# A minibinder against an Lsr2 family protein

The starting design was a 71-residue minibinder that lay against its target, an Lsr2 family protein, by way of its strands, a loop and a long helix.

Target sequence: MATRTTAVLVDDLDGSTDDVGTYQFAFNGVTYEIDLSAGNFDRMAAAFGPFITAGRRLPKQPKTARRRQSGSAAGRTHTQEIRTWWWTTNWQERNLPQPRTGGIIPAAVRDAYHAAH

Starting design: SFYIAIRLKNGKEWLPLPFFEPFKSAEEVERMQRLLRKNYSQIETPHDKRMVEEFLEELEEIRRELEAREQ

Backbone model:
Amino acid sequence: MATRTTAVLVDDLDGSTDDVGTYQFAFNGVTYEIDLSAGNFDRMAAAFGPFITAGRRLPKQPKTARRRQSGSAAGRTHTQEIRTWWWTTNWQERNLPQPRTGGIIPAAVRDAYHAAH
Amino acid sequence: SFYIAIRLKNGKEWLPLPFFEPFKSAEEVERMQRLLRKNYSQIETPHDKRMVEEFLEELEEIRRELEAREQ
């Protein structure tokens, strides 16, 4: 009998072992390492999504105190505009799929965006 | 700043992920695409492989839009 052994990581929140990866994230200037199942990783990303996409991103601080103005609104593509709206709208009330990062935007989301704009 | 990365197979290297990145030029997108493609074989889990594939799909749409705008 052939035996295949895989290193098994354990989710740091709930102890599960299904599809667990190791991730780094940073918050408030502190970097963390955490082992998360696919589901808990998606929960972590979703918890930050609405605030990051709705927030006004500030420009990076230059060394010389001369600040470069960030043109964040002028930089968005149509794809990014729809995905930003998807994260910031009340998608549950609209019966839309839960927002995701990456991938093809579902037709239902794209249609709802166009109906609202 | 917000930052997420996955640990690669060698246990020592990290692949940063372009969560919510506001890319300003097609060149910035191309650099991220190259980084993701270069490290794809070093990704351990099916979820993370699929996630990077999905990032690459969206990045290509963004790149084309930025390239067209830049002419």
């Amino acid at each position: 009998m052939a035996t295949r052994t895989t290193a098994v990581l354990v989710d740091d929140l709930d102890g599960s072992t299904d599809d667990v990866g190791t991730y780094q994230f940073a918050f408030n200037g502190v970097t963390y390492e955490i082992d998360l199942s696919a589901g808990n990783f998606d929960r972590m990303a979703a918890a930050f999504g609405p605030f990051i996409t709705a927030g006004r991103r500030l420009p990076k601080q230059p060394k010389t105190a001369r600040r470069r103005q960030s043109g964040s609104a002028a930089g968005r593509t149509h794809t990014q505009e729809i995905r930003t709206w998807w994260w910031t709208t009340n998608w549950q009330e609209r019966n839309l799929p839960q927002p995701r990062t990456g991938g093809i935007i579902p037709a239902a989301v794209r249609d709802a965006y166009h109906a609202a704009h | 700043s917000f930052y997420i990365a996955i640990r690669l197979k060698n246990g020592k290297e990290w692949l940063p992920l372009p969560f919510f990145e506001p890319f300003k030029s097609a060149e910035e997108v191309e650099r991220m695409q190259r980084l993701l493609r270069k490290n794809y074989s070093q990704i351990e889990t099916p979820h993370d492989k699929r996630m990077v594939e999905e990032f690459l799909e969206e990045l290509e749409e963004i790149r084309r839009e930025l390239e067209a705008r830049e002419q």

The binder's first strand paired with the target strand running from T22 to A26. Binder F19 and F20, in the loop, rested on a largely nonpolar surface that included target F41, I52 and W87. The binder's second helix ran from target F41, past R100–G103, to G75–R83.

All structures and outcomes were computed rather than measured, with each mutation judged by how favorable its predicted interface appeared. Each variant was compared with the template, the best design up to that point.

## Along the second helix

With E54A in place, the binder was predicted to bind about as well as the template. Binder E54 had formed a salt bridge with target R100 and lain against G102 and G103. Alanine gave up the bridge but kept the G102 contact and a backbone hydrogen bond to G103, suggesting that the charge pair contributed little. The template was retained.

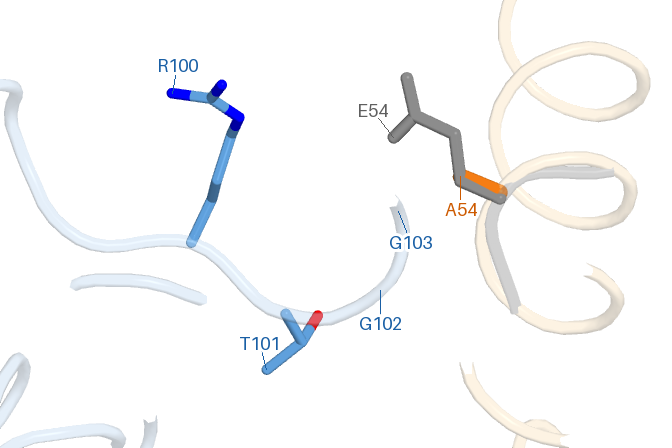
E54A beside target R100–G103, with the old side chain in gray, the new one in orange and target residues in blue. Only one of the repeated predictions is pictured each time, with dashes for its possible hydrogen bonds; a bond that most other predictions lack is treated as absent in the text.

Predicted binding, given R69A, stayed level. Near the end of the helix, binder R69 had hydrogen-bonded to the backbone of target G75, whereas alanine found no lasting partner. A backbone hydrogen bond from binder E21 to target Q80 also disappeared. Neither bond seemed essential, and the template was unchanged.

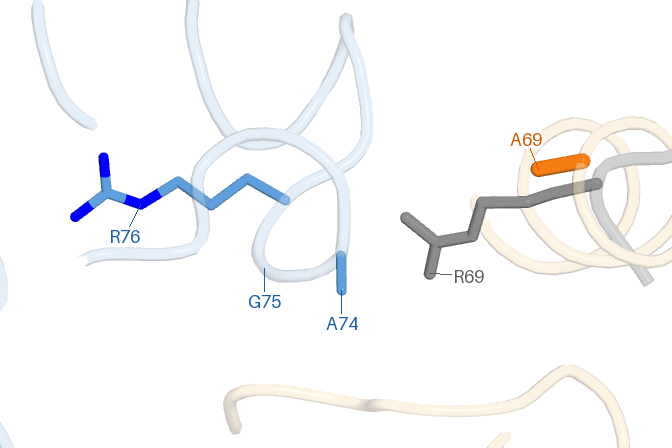
R69A beside target A74, G75 and R76.

With E61L, the target was engaged about as well as by the template in the prediction. Glutamate and leucine alike only grazed target T79 and I104, so the added hydrophobic surface probably had little to bury itself against. Binder F19 lost contact with target A45, and binder E21 its bond to Q80. The mutation was not kept.

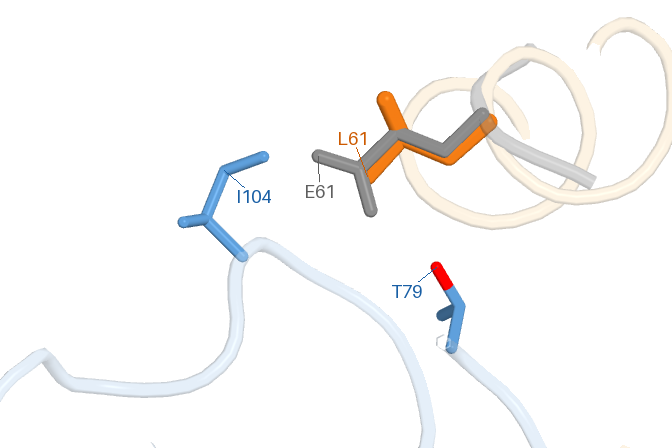
E61L beside target T79 and I104.

Introducing M51G/E65F decreased the predicted affinity, and the pair was discarded. Binder M51 had rested on target F41, while binder E65 had hydrogen-bonded to target T77 and T79 and to the backbone of H78 and T79. Glycine removes a packing side chain and tends to weaken helices, and phenylalanine cannot replace those bonds. Either could have been responsible, and the variant could not be placed reliably on the target.

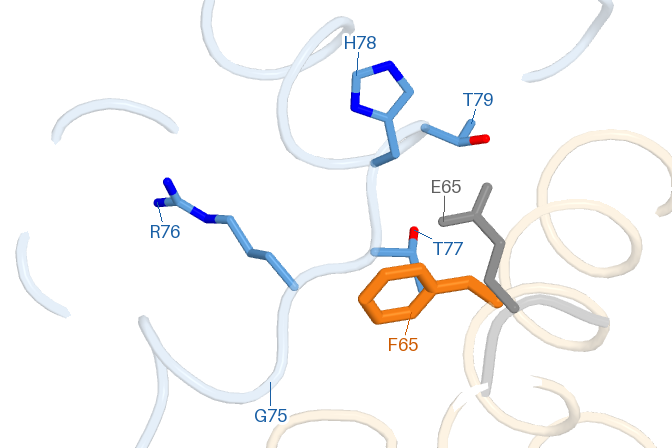
E65F beside target G75–T79, with the variant superimposed on the template's pose.

## The paired strands

The I6L variant was expected to bind much as the template did. Both side chains lay against target Y23 from the first strand, so this contact apparently tolerated a shift in branching. Isoleucine stayed in the template.

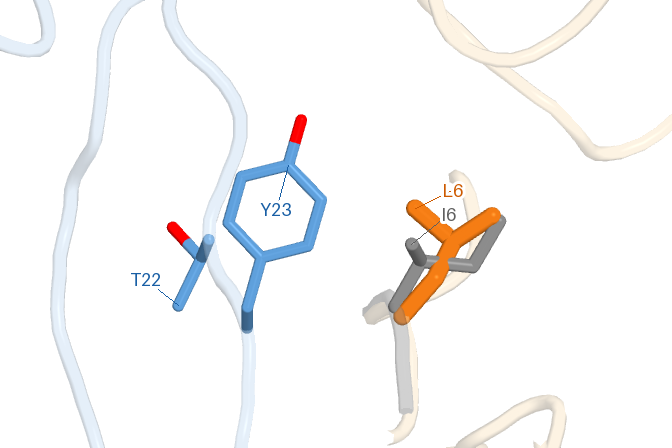
I6L beside target T22 and Y23.

Modelled binding held steady with R7K/E54A. On the first strand, lysine preserved the salt bridge to target E33, along with packing and backbone pairing at T22, although arginine's additional hydrogen bond to T22 was lost. Binder A54 retained only its backbone bond to target G103, again suggesting that the bridge to R100 was dispensable. Neither mutation was carried forward.

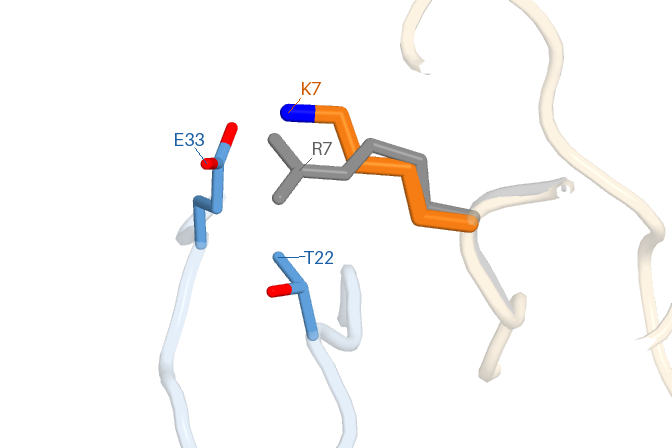
R7K beside target T22 and E33.

With W14N in place, computed engagement of the target roughly matched the template's. Binder W14, on the second strand, had spread across target T22, Y23, Q24 and E33. Asparagine reached only Q24, and binder F20 lost contact with target T53. The broad footprint of the indole thus seemed to add little, though the template kept it.

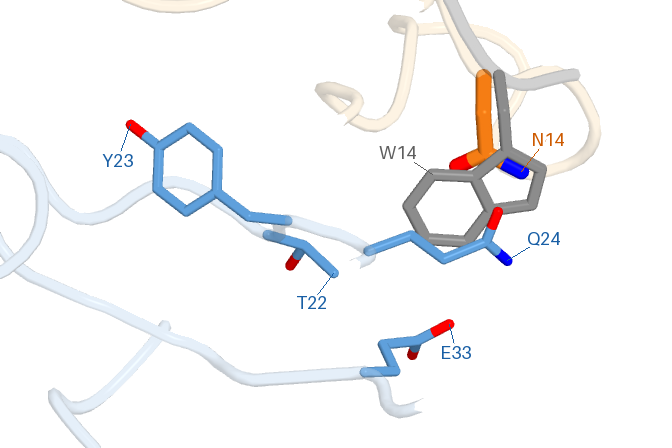
W14N beside target T22, Y23, Q24 and E33.

Introducing F2Y/I6R increased the predicted affinity, and this variant became the template. Binder F2, in the N-terminal loop, had touched target F48 and I52, but tyrosine made no persistent contact. Arginine at position 6 leaned on target Y23, as isoleucine had. Farther away, binder E61 gained contact with target I104, and binder H47 lost contact with F41. These changes did not readily explain the improvement, and neither mutation could be credited alone.

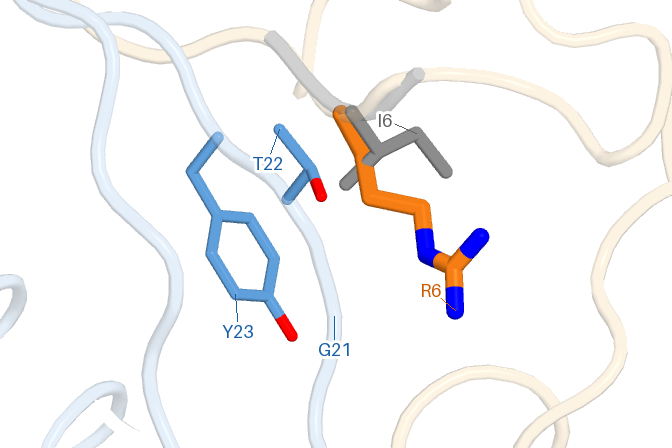
I6R beside target G21, T22 and Y23.

## The helix against target G75–R83

With E54D/E65D, the binder was predicted to bind far worse than the template, and the pair was dropped. Both mutations kept the negative charge while shortening the side chain by a methylene group. Binder E54 had reached target R100, and binder E65 had reached H78 and T79. No dependable bound arrangement emerged. The earlier tolerance of E54A pointed toward lost reach at position 65, but aspartate is also a poor helix former and could have hurt at either site.

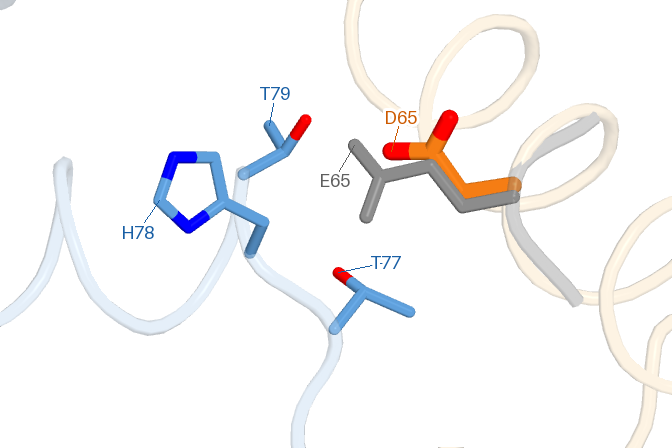
E65D beside target T77, H78 and T79, with the variant overlaid on the template's pose.

Predicted binding dropped with E65L alone, and glutamate was retained. Leucine offered bulk but no side-chain acceptor for the hydrogen bonds to target T79 and the H78–T79 backbone. Although the variant's placement was uncertain, the result suggested that this site needed polar recognition as well as packing.

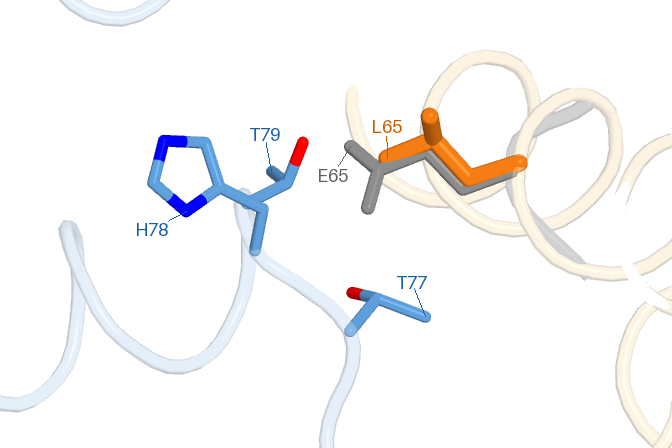
E65L beside target T77, H78 and T79, with the variant overlaid on the template's pose.

With E58Y in place, the target was predicted to be engaged better than by the template, and the mutation was adopted. Binder E58 had contacted target G102 and formed a salt bridge with R83. Tyrosine lost the bridge, but still lay against both residues and extended to T79. Binder E61 moved from target I104 to a hydrogen bond with T79, the backbone bond to target Q80 passed from binder E21 to F23, and binder E65 lost its bond to H78. An aromatic ring can pack well against arginine, and broader packing plausibly outweighed the lost charge pair.

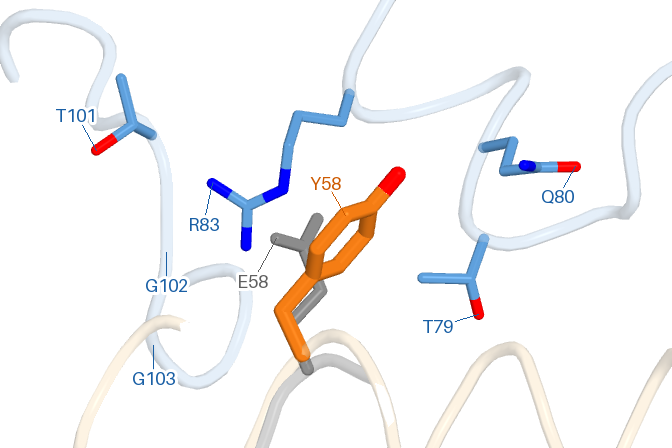
E58Y among target T79, Q80, R83 and T101–G103.

Introducing E65S sharply decreased the computed affinity, and it was not adopted. Glutamate had hydrogen-bonded to target T77 and T79, whereas serine held no stable contact, and binder I62 also lost its packing on T79. Polarity alone appeared insufficient. A long carboxylate probably suited this site because it could reach the threonine hydroxyls and exposed backbone amides at the start of a target helix.

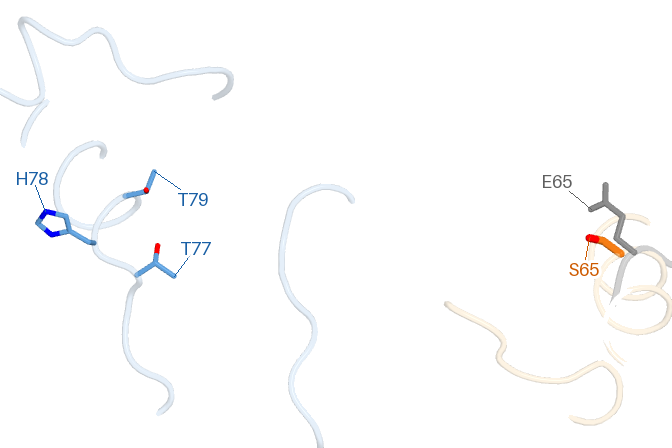
E65S beside target T77, H78 and T79.

The R69M variant was expected to bind better, and it became the template. Arginine had touched target A74 and bonded to the G75 backbone, while methionine settled against T77. Binder F19 gained a backbone hydrogen bond to target R83, and binder E65 lost its packing on T79. Since alanine had made little difference in an earlier template, the gain plausibly came from methionine's new packing more than from removal of the charge.

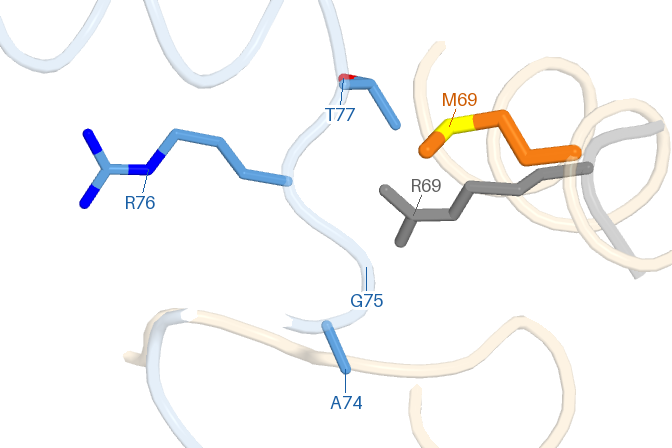
R69M beside target A74–T77.

## Around target T101 and the strand edge

Predicted binding fell steeply with F55M, and phenylalanine stayed. In the template, binder F55 on the second helix only brushed target T101–G103, and methionine brushed just G102 and G103. Yet the backbone bonds from binder F19 to target R83 and from binder F23 to Q80 vanished, as did the contact of binder I62 with target T79. The ring may have supported the binder's own loop and helix, a role that its slight target contact would not reveal.

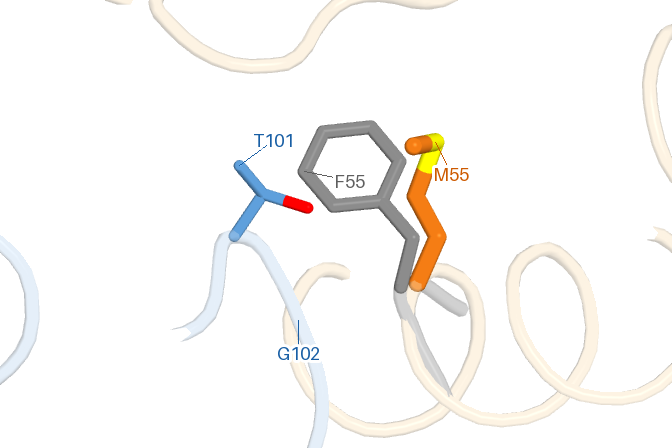
F55M beside target T101 and G102.

With A5P/F19L, modelled engagement was far poorer than the template's, and the pair was set aside. Binder A5 had paired through its backbone with target Q24, while binder F19 had lain against target F41 and T101 and bonded to R83. Proline lacks the amide hydrogen used in strand pairing, and leucine offers less surface than phenylalanine. The variant had no reliable placement, and the two effects could not be separated.

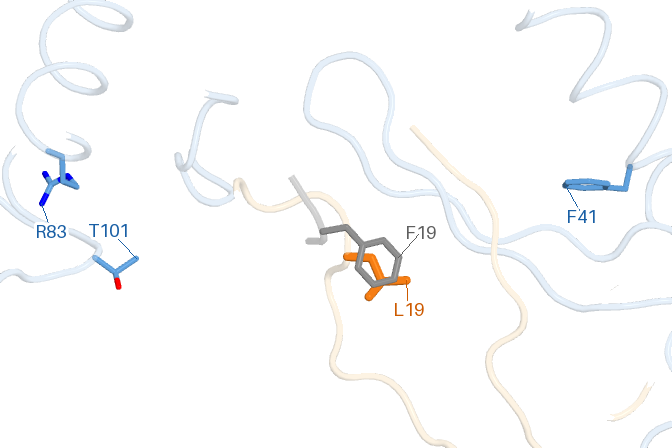
F19L among target F41, R83 and T101.

Introducing A5P/F55M greatly decreased the predicted affinity, leaving the template unchanged. The mutations put at risk the backbone pairing with target Q24 and removed the ring near target T101, and the bound geometry was unresolved. Because F55M had been very damaging by itself, this variant did not establish the cost of proline.

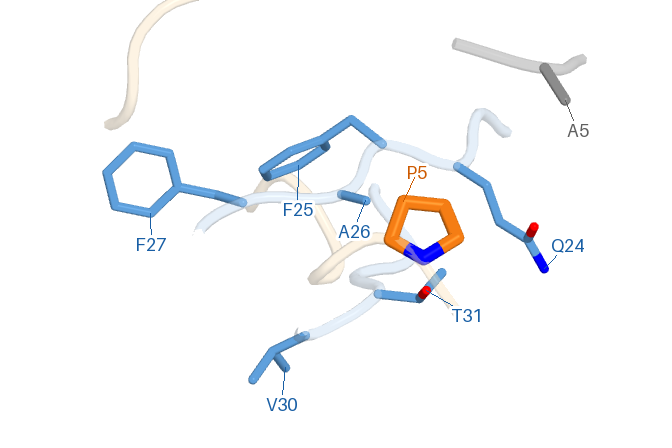
A5P near target Q24–F27, V30 and T31, with the variant superimposed on the template's pose.

## The interface as a whole

The best design carried F2Y/I6R/E58Y/R69M. It was predicted to bind far better than the starting design, and its interface was modelled with confidence.

Final design: SYYIARRLKNGKEWLPLPFFEPFKSAEEVERMQRLLRKNYSQIETPHDKRMVEEFLEYLEEIRRELEAMEQ

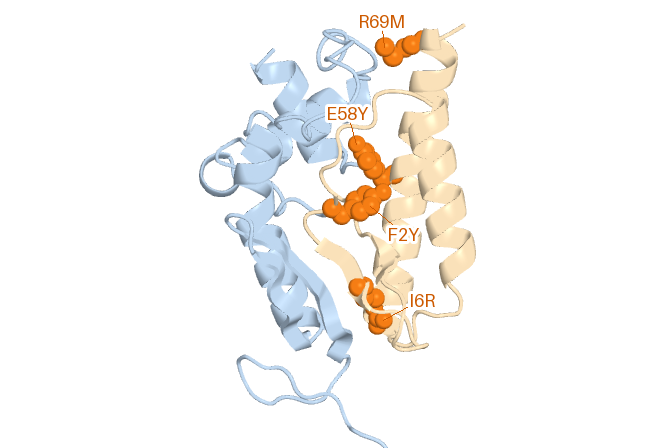
The final complex, with the target in pale blue, the binder in pale orange and the side chains that differ from the start as orange spheres.

The predictions favored a binder with glutamate at position 65, reaching target T77 and T79, and phenylalanine at 55, probably as an internal support. They also favored tyrosine at 58, against target T79, R83 and G102, and methionine at 69, against T77. Binder Y2 and R6 were supported only as a pair. The modelled interface further rested on backbone pairing through binder positions 3, 5 and 7, and on nonpolar packing by binder I4, F19, F20 and M51, though these contributions were not isolated.

There was more latitude at binder positions 7, 14, 54 and 61, where lysine, asparagine, alanine and leucine, respectively, were tolerated. The changes to avoid, by these predictions, were a short or nonpolar side chain at 65 and methionine in place of the ring at 55. Proline at 5, leucine at 19, glycine at 51 and aspartate at 54 also warranted caution, although each was seen only alongside another mutation.